Design review of a minibinder against a hemerythrin-like protein

The binder covers a mostly helical face of a hemerythrin-like metal-binding protein from Desulfovibrionaceae, where aromatic and aliphatic side chains lie among charged ones. The binder has 64 residues and forms two helices joined by a loop.

Target sequence: MEGKQTLWKQKYLLEIDEIDEQHKGFFDLCMKQALLCDRARKGEAISVRNIIKAIFALRNYAFYHFHTEEGLIVKYRYPGVYGHLRKHDLFLQKLMEFSEELEGYIAHQDTEASESFLDLADRISAYATTWWGEHIVEVDKQYAQHIRSCKGRPSGGECS

Starting binder: DRIPELIKRRFERFLEFAAFFKSAMKRLPPKDDDDDDDEDDLEELEEAIEVMREFLEAFEERYR

Predicted structure:
Amino acid sequence: MEGKQTLWKQKYLLEIDEIDEQHKGFFDLCMKQALLCDRARKGEAISVRNIIKAIFALRNYAFYHFHTEEGLIVKYRYPGVYGHLRKHDLFLQKLMEFSEELEGYIAHQDTEASESFLDLADRISAYATTWWGEHIVEVDKQYAQHIRSCKGRPSGGECS
Amino acid sequence: DRIPELIKRRFERFLEFAAFFKSAMKRLPPKDDDDDDDEDDLEELEEAIEVMREFLEAFEERYR
Repeated sequence: MEGKQTLWKQKYLLEIDEIDEQHKGFFDLCMKQALLCDRARKGEAISVRNIIKAIFALRNYAFYHFHTEEGLIVKYRYPGVYGHLRKHDLFLQKLMEFSEELEGYIAHQDTEASESFLDLADRISAYATTWWGEHIVEVDKQYAQHIRSCKGRPSGGECS
Repeated sequence: DRIPELIKRRFERFLEFAAFFKSAMKRLPPKDDDDDDDEDDLEELEEAIEVMREFLEAFEERYR
């Protein structure tokens, strides 16, 4: 019970410290948002505003992380850079679609989180959690392998 | 050329998210006066916009 809950899994480890820390941080934000929704369903006074701030924190962190990661893959001349950038863009496009759904609740200036709003917020955190977990395992490991091969070389043929 | 377009789109998406957040915070009532975190959140957002702009400029220079 008293152990820290996390959505992080050992299989997400890339052994690139800054990236691993940011991945852990992102999953922590996903958990924080989900816990806010759970508390609201249990009758705690959690406002629409509080949950919107948590959703925005998650989105802002994604931009921060993508900035860090993409800088890294450019630095090491990762050949899959275009495909990686495109996958990040598709994730952000989905978050834009969620913003359109959120607008209805904001436009009504609701202070109390309705069940349908909480359902939407849960869809957002679940989508982000699933997408990031799959992206790390299926996509990020490829550039991590590329970076490891670059660091094993005295000089860069296809690296920086 | 496709890479610079994706990065420019990244900046446009960030600006759109920023506008959405600013509008949302203005339209949703705060719980109390101690929610002046909105000013800090907005300042952080403006700083993030500038960081993102610098990234776009550096990236476009590299892929000219």

All structures and binding effects here come from computation, not measurement. Every change is made in the binder, and each variant is built on and compared with the incumbent, the best design so far.

The first variant changes Phe17 to Val, Arg27 to Lys and Phe59 to Leu. On the target, Phe17 rests on Arg59, Phe63, Leu95 and Met96, Arg27 pairs with Glu103 and touches Ile106, and Phe59 meets Val74. With these in the binder, predicted affinity holds, and the incumbent stays. Val17 lies against the target's Phe56, Arg59 and Phe63, Lys27 loses the salt bridge, and Leu59 has no steady partner, so the lost contacts seem dispensable.

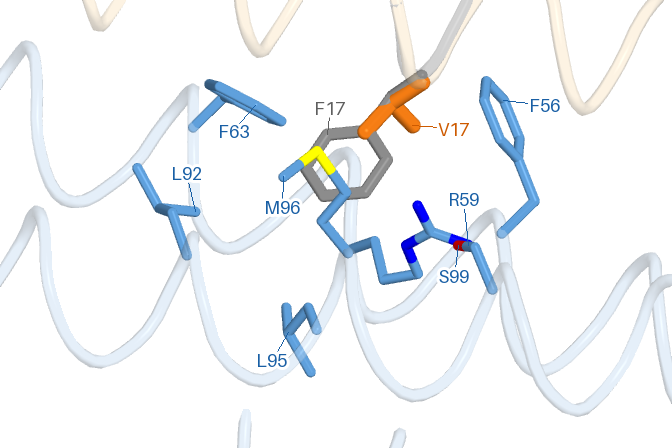
Phe17 to Val near the target's Phe56, Arg59 and Phe63, with the old side chain gray, the new one orange and target residues blue. In every panel, a dashed line is a polar contact in that particular model; the description keeps to bonds found in a majority of the models.

Next come Arg13 to Leu and Leu28 to Trp. Arg13 forms a salt bridge with the target's Asp89 and touches Phe63, Leu92 and Gln93, while Leu28 sits among its Val48, Arg49, Ile52 and Ile106. This variant is predicted to bind far less tightly than the incumbent. Leu13 keeps only the target's Phe63, and Trp28 leaves Ile52 and reaches Tyr105, Gln109 and Asp110. The lost charge pair or the bulky ring could be responsible.

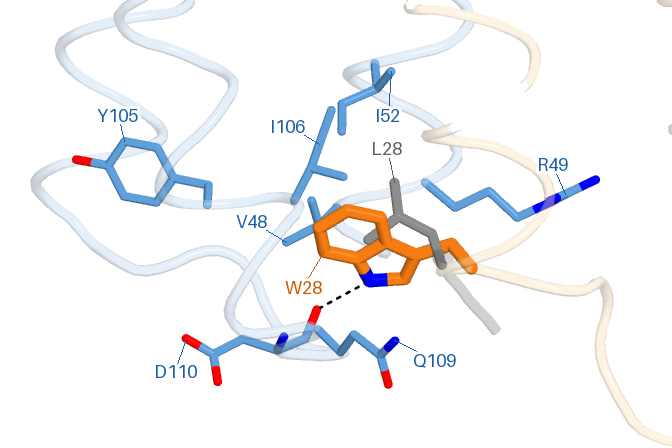
Leu28 to Trp among the target's Arg49, Ile52, Ile106 and Asp110.

Phe21 to Gln is paired with Ala48 to Gln. Phe21 lies on the target's Lys53 and Phe56, and Ala48 grazes its Asn60. With both changes, the modelled hold tightens, and this becomes the incumbent. Gln21 keeps the target's Phe56 and hydrogen-bonds to Asn60, whose backbone bonds to Gln48. Amides probably suit this polar spot, though neither change is tested alone.

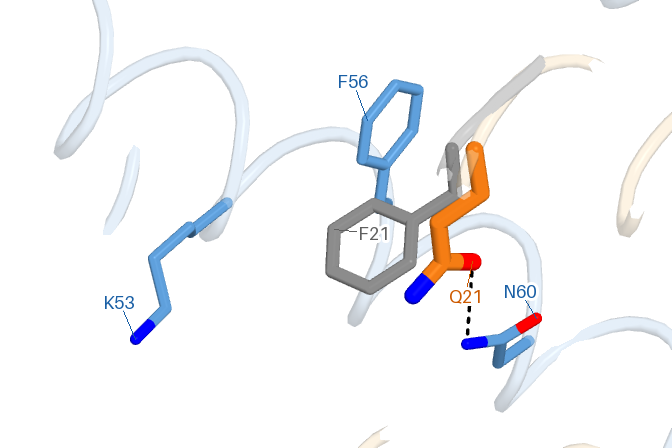
Phe21 to Gln beside the target's Lys53, Phe56 and Asn60.

Arg10 to Gln comes with Phe17 to Trp. Arg10 pairs with the target's Glu70 and lies across Phe63, Phe66 and Leu92, while Phe17 now touches its Phe56, Arg59, Asn60 and Phe63. Computed affinity holds, and neither change is kept. Gln10 hydrogen-bonds to the target's Glu70 and Trp17 to its Asn60, both still touching Phe63. A neutral hydrogen bond may be able to stand in for the salt bridge.

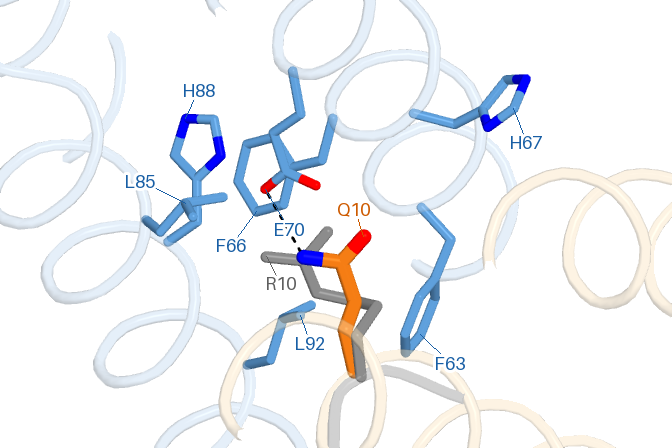
Arg10 to Gln near the target's Phe63, Glu70 and Leu92.

Arg27 to Lys is then tried separately, replacing the residue that meets the target's Glu103 and Ile106. Taken alone, it is predicted to bind about as tightly as the incumbent, which stays. Lys27 keeps the target's Ile106 but not the salt bridge, suggesting that this pair adds little.

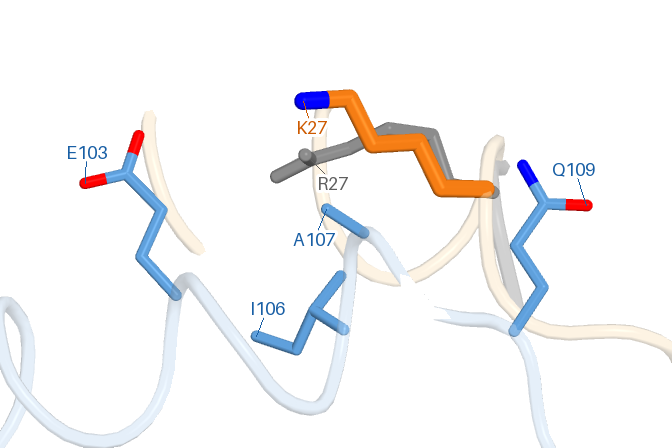
Arg27 to Lys beside the target's Glu103 and Ile106.

Arg9 to Tyr and Phe55 to His replace a salt bridge to the target's Asp89 and a ring against its His67 and Glu70. The expected hold is essentially unchanged, and both are set aside. Tyr9 finds no steady partner, while His55 hydrogen-bonds to the target's His67. The binder's Arg10 picks up Asp89, which may compensate.

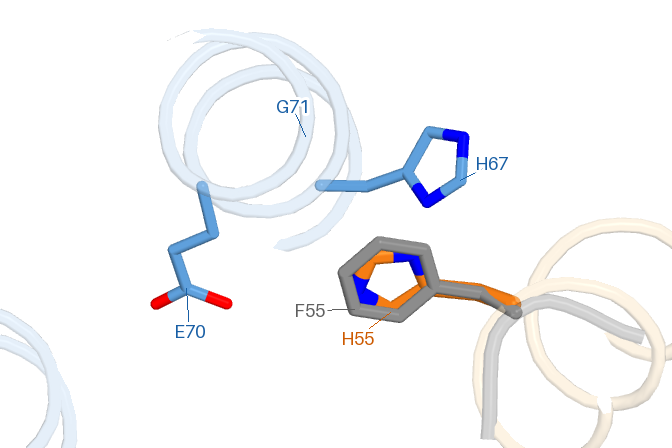
Phe55 to His by the target's His67, Glu70 and Gly71.

Phe14 to Met alters a residue lying on the target's Phe63. With methionine in the binder, predicted affinity holds, so the incumbent remains. Met14 covers the same ring, implying that a sizeable nonpolar side chain serves here without being aromatic.

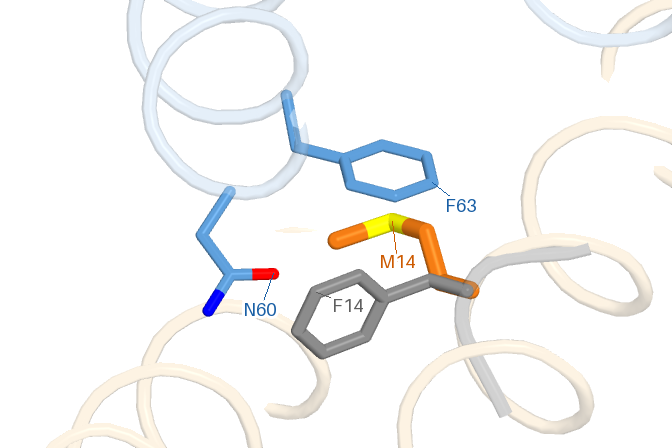
Phe14 to Met near the target's Asn60 and Phe63.

Phe17 to Val returns with Leu45 to Phe. Phe17 spans the target's Phe56, Arg59, Asn60 and Phe63, and Leu45 only brushes Asn60. This variant is expected to bind less tightly than the incumbent. Val17 keeps the target's Arg59 and Phe63, and Phe45 presses on Asn60. Valine was tolerated earlier, so the ring may be crowding a polar site, but the background also differs.

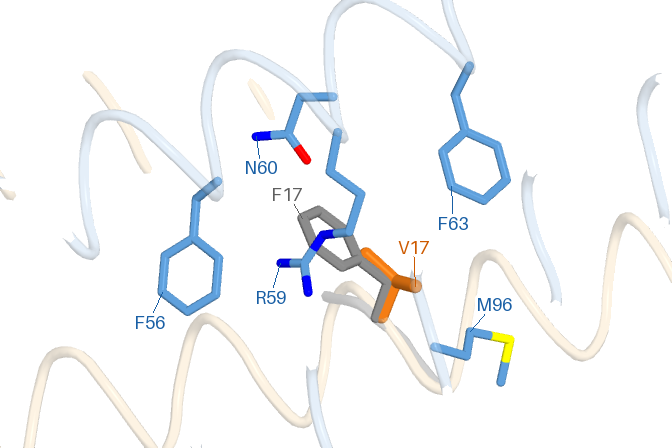
Phe17 to Val facing the target's Phe56, Arg59, Asn60 and Phe63.

Phe14 to Tyr, Phe59 to Leu and Tyr63 to Phe come together. The old residues touch, respectively, the target's Phe63, its Val74 and Leu85, and its Val74 and Val81. The modelled hold stays about the same, and none is retained. The new side chains keep those partners except Leu85, which probably reflects how conservative the changes are.

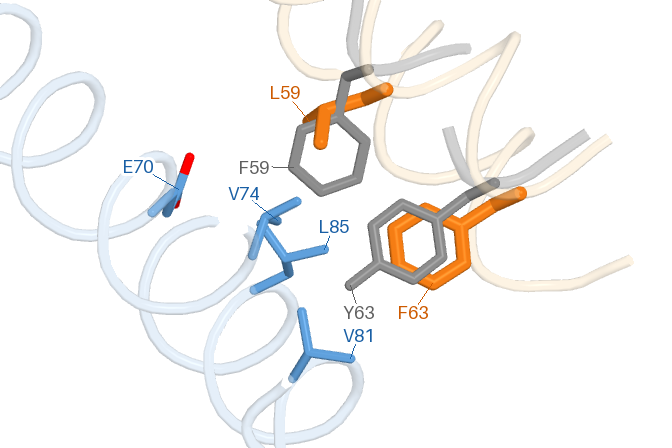
Phe59 to Leu and Tyr63 to Phe near the target's Val74, Val81 and Leu85.

Met25 to Tyr replaces a residue that touches the target's Arg49, Lys53 and Phe56 and bonds to Arg49 through its backbone. With tyrosine in the binder, predicted affinity rises, making this the incumbent. Tyr25 gives up the target's Arg49 and rests on Lys53 and Phe56. A flat, rigid ring plausibly fits against a lysine chain and another ring better than flexible methionine does.

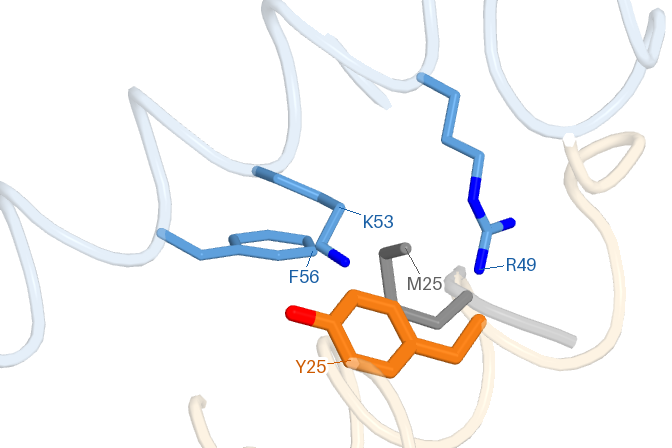
Met25 to Tyr beside the target's Arg49, Lys53 and Phe56.

The next changes are Asp34 to Glu, Asp41 to Tyr and Phe55 to Tyr. On the target, Asp34 pairs with Arg49, Asp41 skims Lys53, and Phe55 meets His67 and Glu70. The variant is expected to bind much less tightly than the incumbent. Glu34 bonds to the target's Ser47 and Asn50 instead, Tyr41 lies on Lys53, and Tyr55 touches only His67. Less acidic contact with the target's basic patch may be the cause.

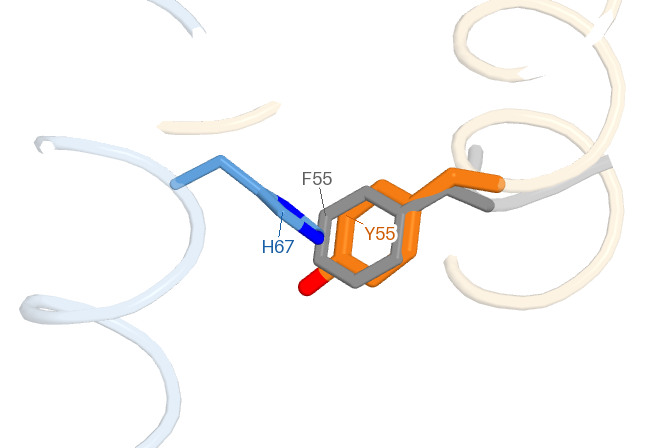
Phe55 to Tyr at the target's His67, with the old binder laid onto the new pose.

Phe55 to Tyr is also tried with Asp1 to Glu and Phe11 to Tyr. Phe55 lies against the target's His67 and Glu70, while Asp1 and Phe11 have no steady contact. The computed hold tightens, and all three changes enter the incumbent. Tyr55 keeps the target's His67 and now hydrogen-bonds to Glu70, Glu1 grazes Tyr82, and Tyr11 remains off the interface. The new bond is a plausible reason, but it is not isolated and did not form in the previous variant.

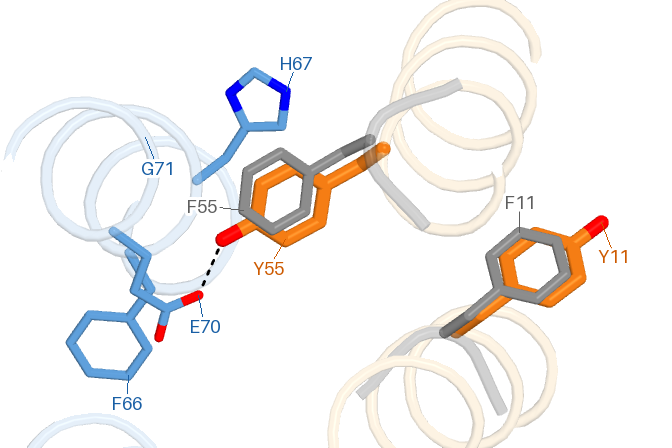
Phe55 to Tyr and Phe11 to Tyr, with the target's Phe66, His67 and Glu70.

Glu1 to Met accompanies Arg10 to Trp. Glu1 brushes the target's Tyr82, and Arg10 pairs with Glu70 while lying on Phe63 and Leu92. With these in the binder, predicted affinity falls. Met1 makes a backbone hydrogen bond with the target's Tyr82, and Trp10 adds His67 but loses Glu70. Extra bulk seems a poor substitute for a polar link to that acid.

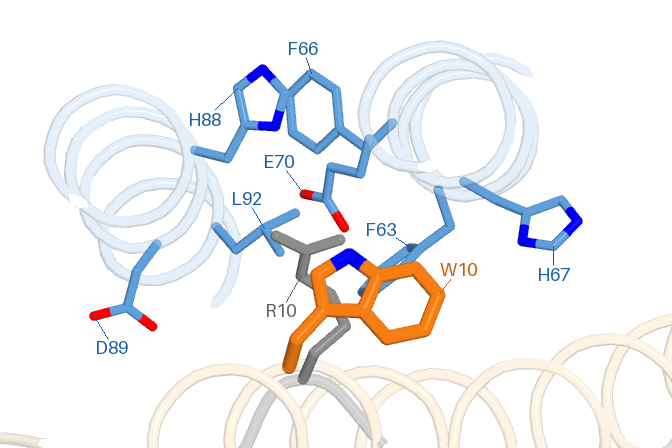
Arg10 to Trp among the target's Phe63, His67, Glu70 and Leu92.

Arg13 to Ile replaces a side chain that pairs with the target's Asp89 and touches Phe63, Gln93 and Met96. Taken alone, it is predicted to bind less tightly than the incumbent. Ile13 reaches only the target's Met96, so arginine's length and charge probably both matter.

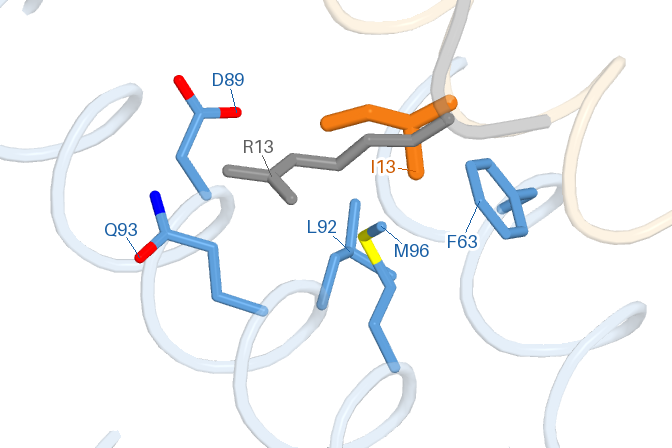
Arg13 to Ile near the target's Phe63, Asp89, Gln93 and Met96.

Arg13 to Lys joins Phe14 to Ala and Leu45 to Glu. On the target, Arg13 pairs with Asp89, Arg13 and Phe14 both touch Phe63, and Leu45 grazes Asn60. The modelled hold loosens. Lys13 keeps its salt bridge, Ala14 still touches the target's Phe63, and Glu45 pairs with Arg49, but the binder's Tyr55 loses its hydrogen bond. That loss or thinner cover over Phe63 could outweigh the new pair.

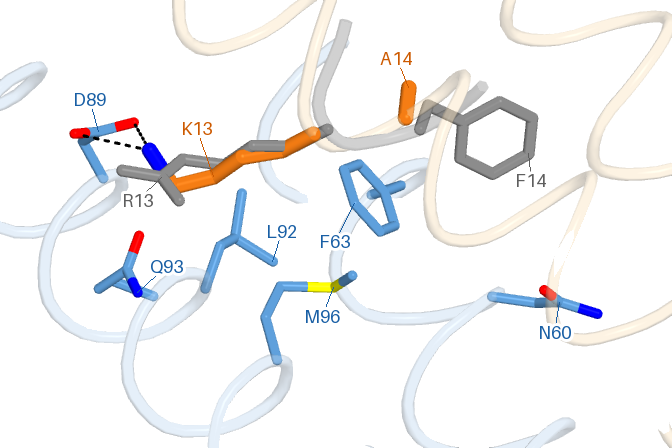
Arg13 to Lys and Phe14 to Ala by the target's Phe63, Asp89 and Leu92.

Phe14 to Glu puts an acid where a ring meets the target's Phe63. With it in the binder, computed affinity falls. Glu14 gains a salt bridge to the target's Arg59 and still touches Phe63, but the binder's Arg10, Arg13 and Phe17 all leave that ring. The charge appears to disrupt a hydrophobic cluster.

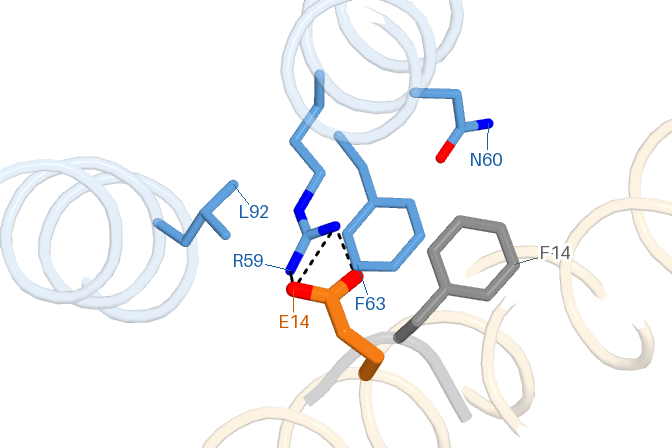
Phe14 to Glu near the target's Arg59 and Phe63.

Leu6 to Asn, Arg10 to Val and Val51 to Ile follow. On the target, Leu6 sits among Tyr82, Leu85, Arg86 and Asp89, Arg10 meets Phe63, Glu70 and Leu92, and Val51 touches His67. This variant is predicted to bind far less tightly than the incumbent. Asn6 keeps only the target's Tyr82 and Leu85, Val10 loses Glu70, and Ile51 hardly reaches His67. Poorer packing and the missing polar link probably combine.

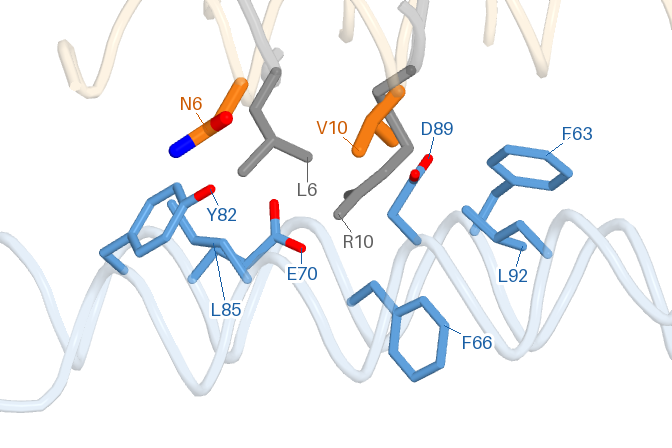
Arg10 to Val and Leu6 to Asn near the target's Phe63, Glu70, Tyr82 and Leu85.

Ala24 to Leu is paired with Val51 to Lys. Ala24 sits against the target's Phe56 and Ile106, and Val51 against its His67. The expected hold loosens sharply. Leu24 adds the target's Glu103, Lys51 has no steady partner, and the binder's Arg13 loses its salt bridge. The larger residue at 24 may shift the helix, though the lysine could equally be responsible.

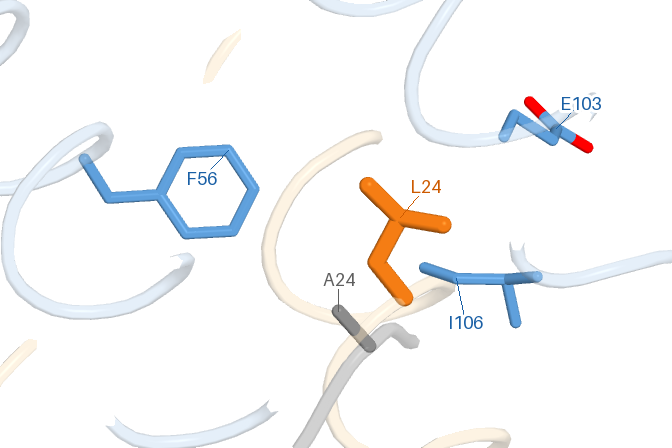
Ala24 to Leu beside the target's Phe56, Glu103 and Ile106.

Arg13 to Ser comes with Ala24 to Tyr and Val51 to Thr. On the target, Arg13 spans Phe63, Asp89, Gln93 and Met96, Ala24 meets Phe56 and Ile106, and Val51 touches His67. With these in the binder, predicted affinity falls. Tyr24 adds the target's Arg49 and Ile52, but Ser13 loses the salt bridge and, like Thr51, makes only glancing contact. Losing the arginine may be explanation enough.

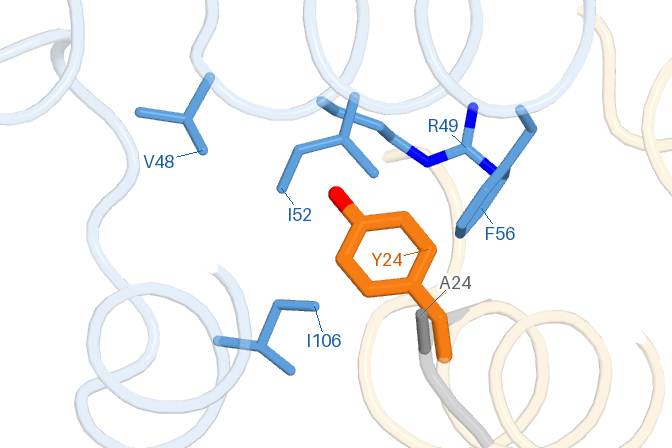
Ala24 to Tyr among the target's Arg49, Ile52, Phe56 and Ile106.

The best design overall carries Asp1 to Glu, Phe11 to Tyr, Phe21 to Gln, Met25 to Tyr, Ala48 to Gln and Phe55 to Tyr. It is predicted to bind far better than the start, with a confidently modelled interface.

Final binder: ERIPELIKRRYERFLEFAAFQKSAYKRLPPKDDDDDDDEDDLEELEEQIEVMREYLEAFEERYR

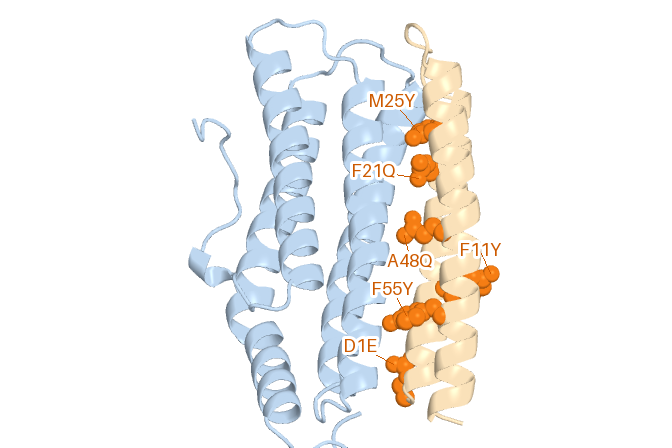
The final complex, with the target pale blue, the binder pale orange and side chains that differ from the start as orange spheres.

The predictions favor a binder whose first helix covers the target's Phe63 and Phe56. Binder position 14 wants a sizeable, largely nonpolar residue, such as Phe, Met or Tyr, while 17 is more forgiving. Position 13 is best left as arginine, reaching the target's Asp89, and 10 appears to need a polar group that reaches its Glu70. Tyrosine at 25, on the target's Lys53 and Phe56, is the one gain traced to a single change. Glutamines at 21 and 48 facing the target's Asn60, and tyrosine at 55 facing its His67 and Glu70, are favored as parts of combined changes.

The predictions argue against charge at binder position 14 and shorter side chains at 13. On less direct evidence, they favor keeping the binder's Leu6, Ala24, Leu28 and Val51, along with the acids facing the target's Arg49 and Lys53. Added bulk or a new salt bridge does not reliably help, especially when it disturbs the packing around the target's Phe63.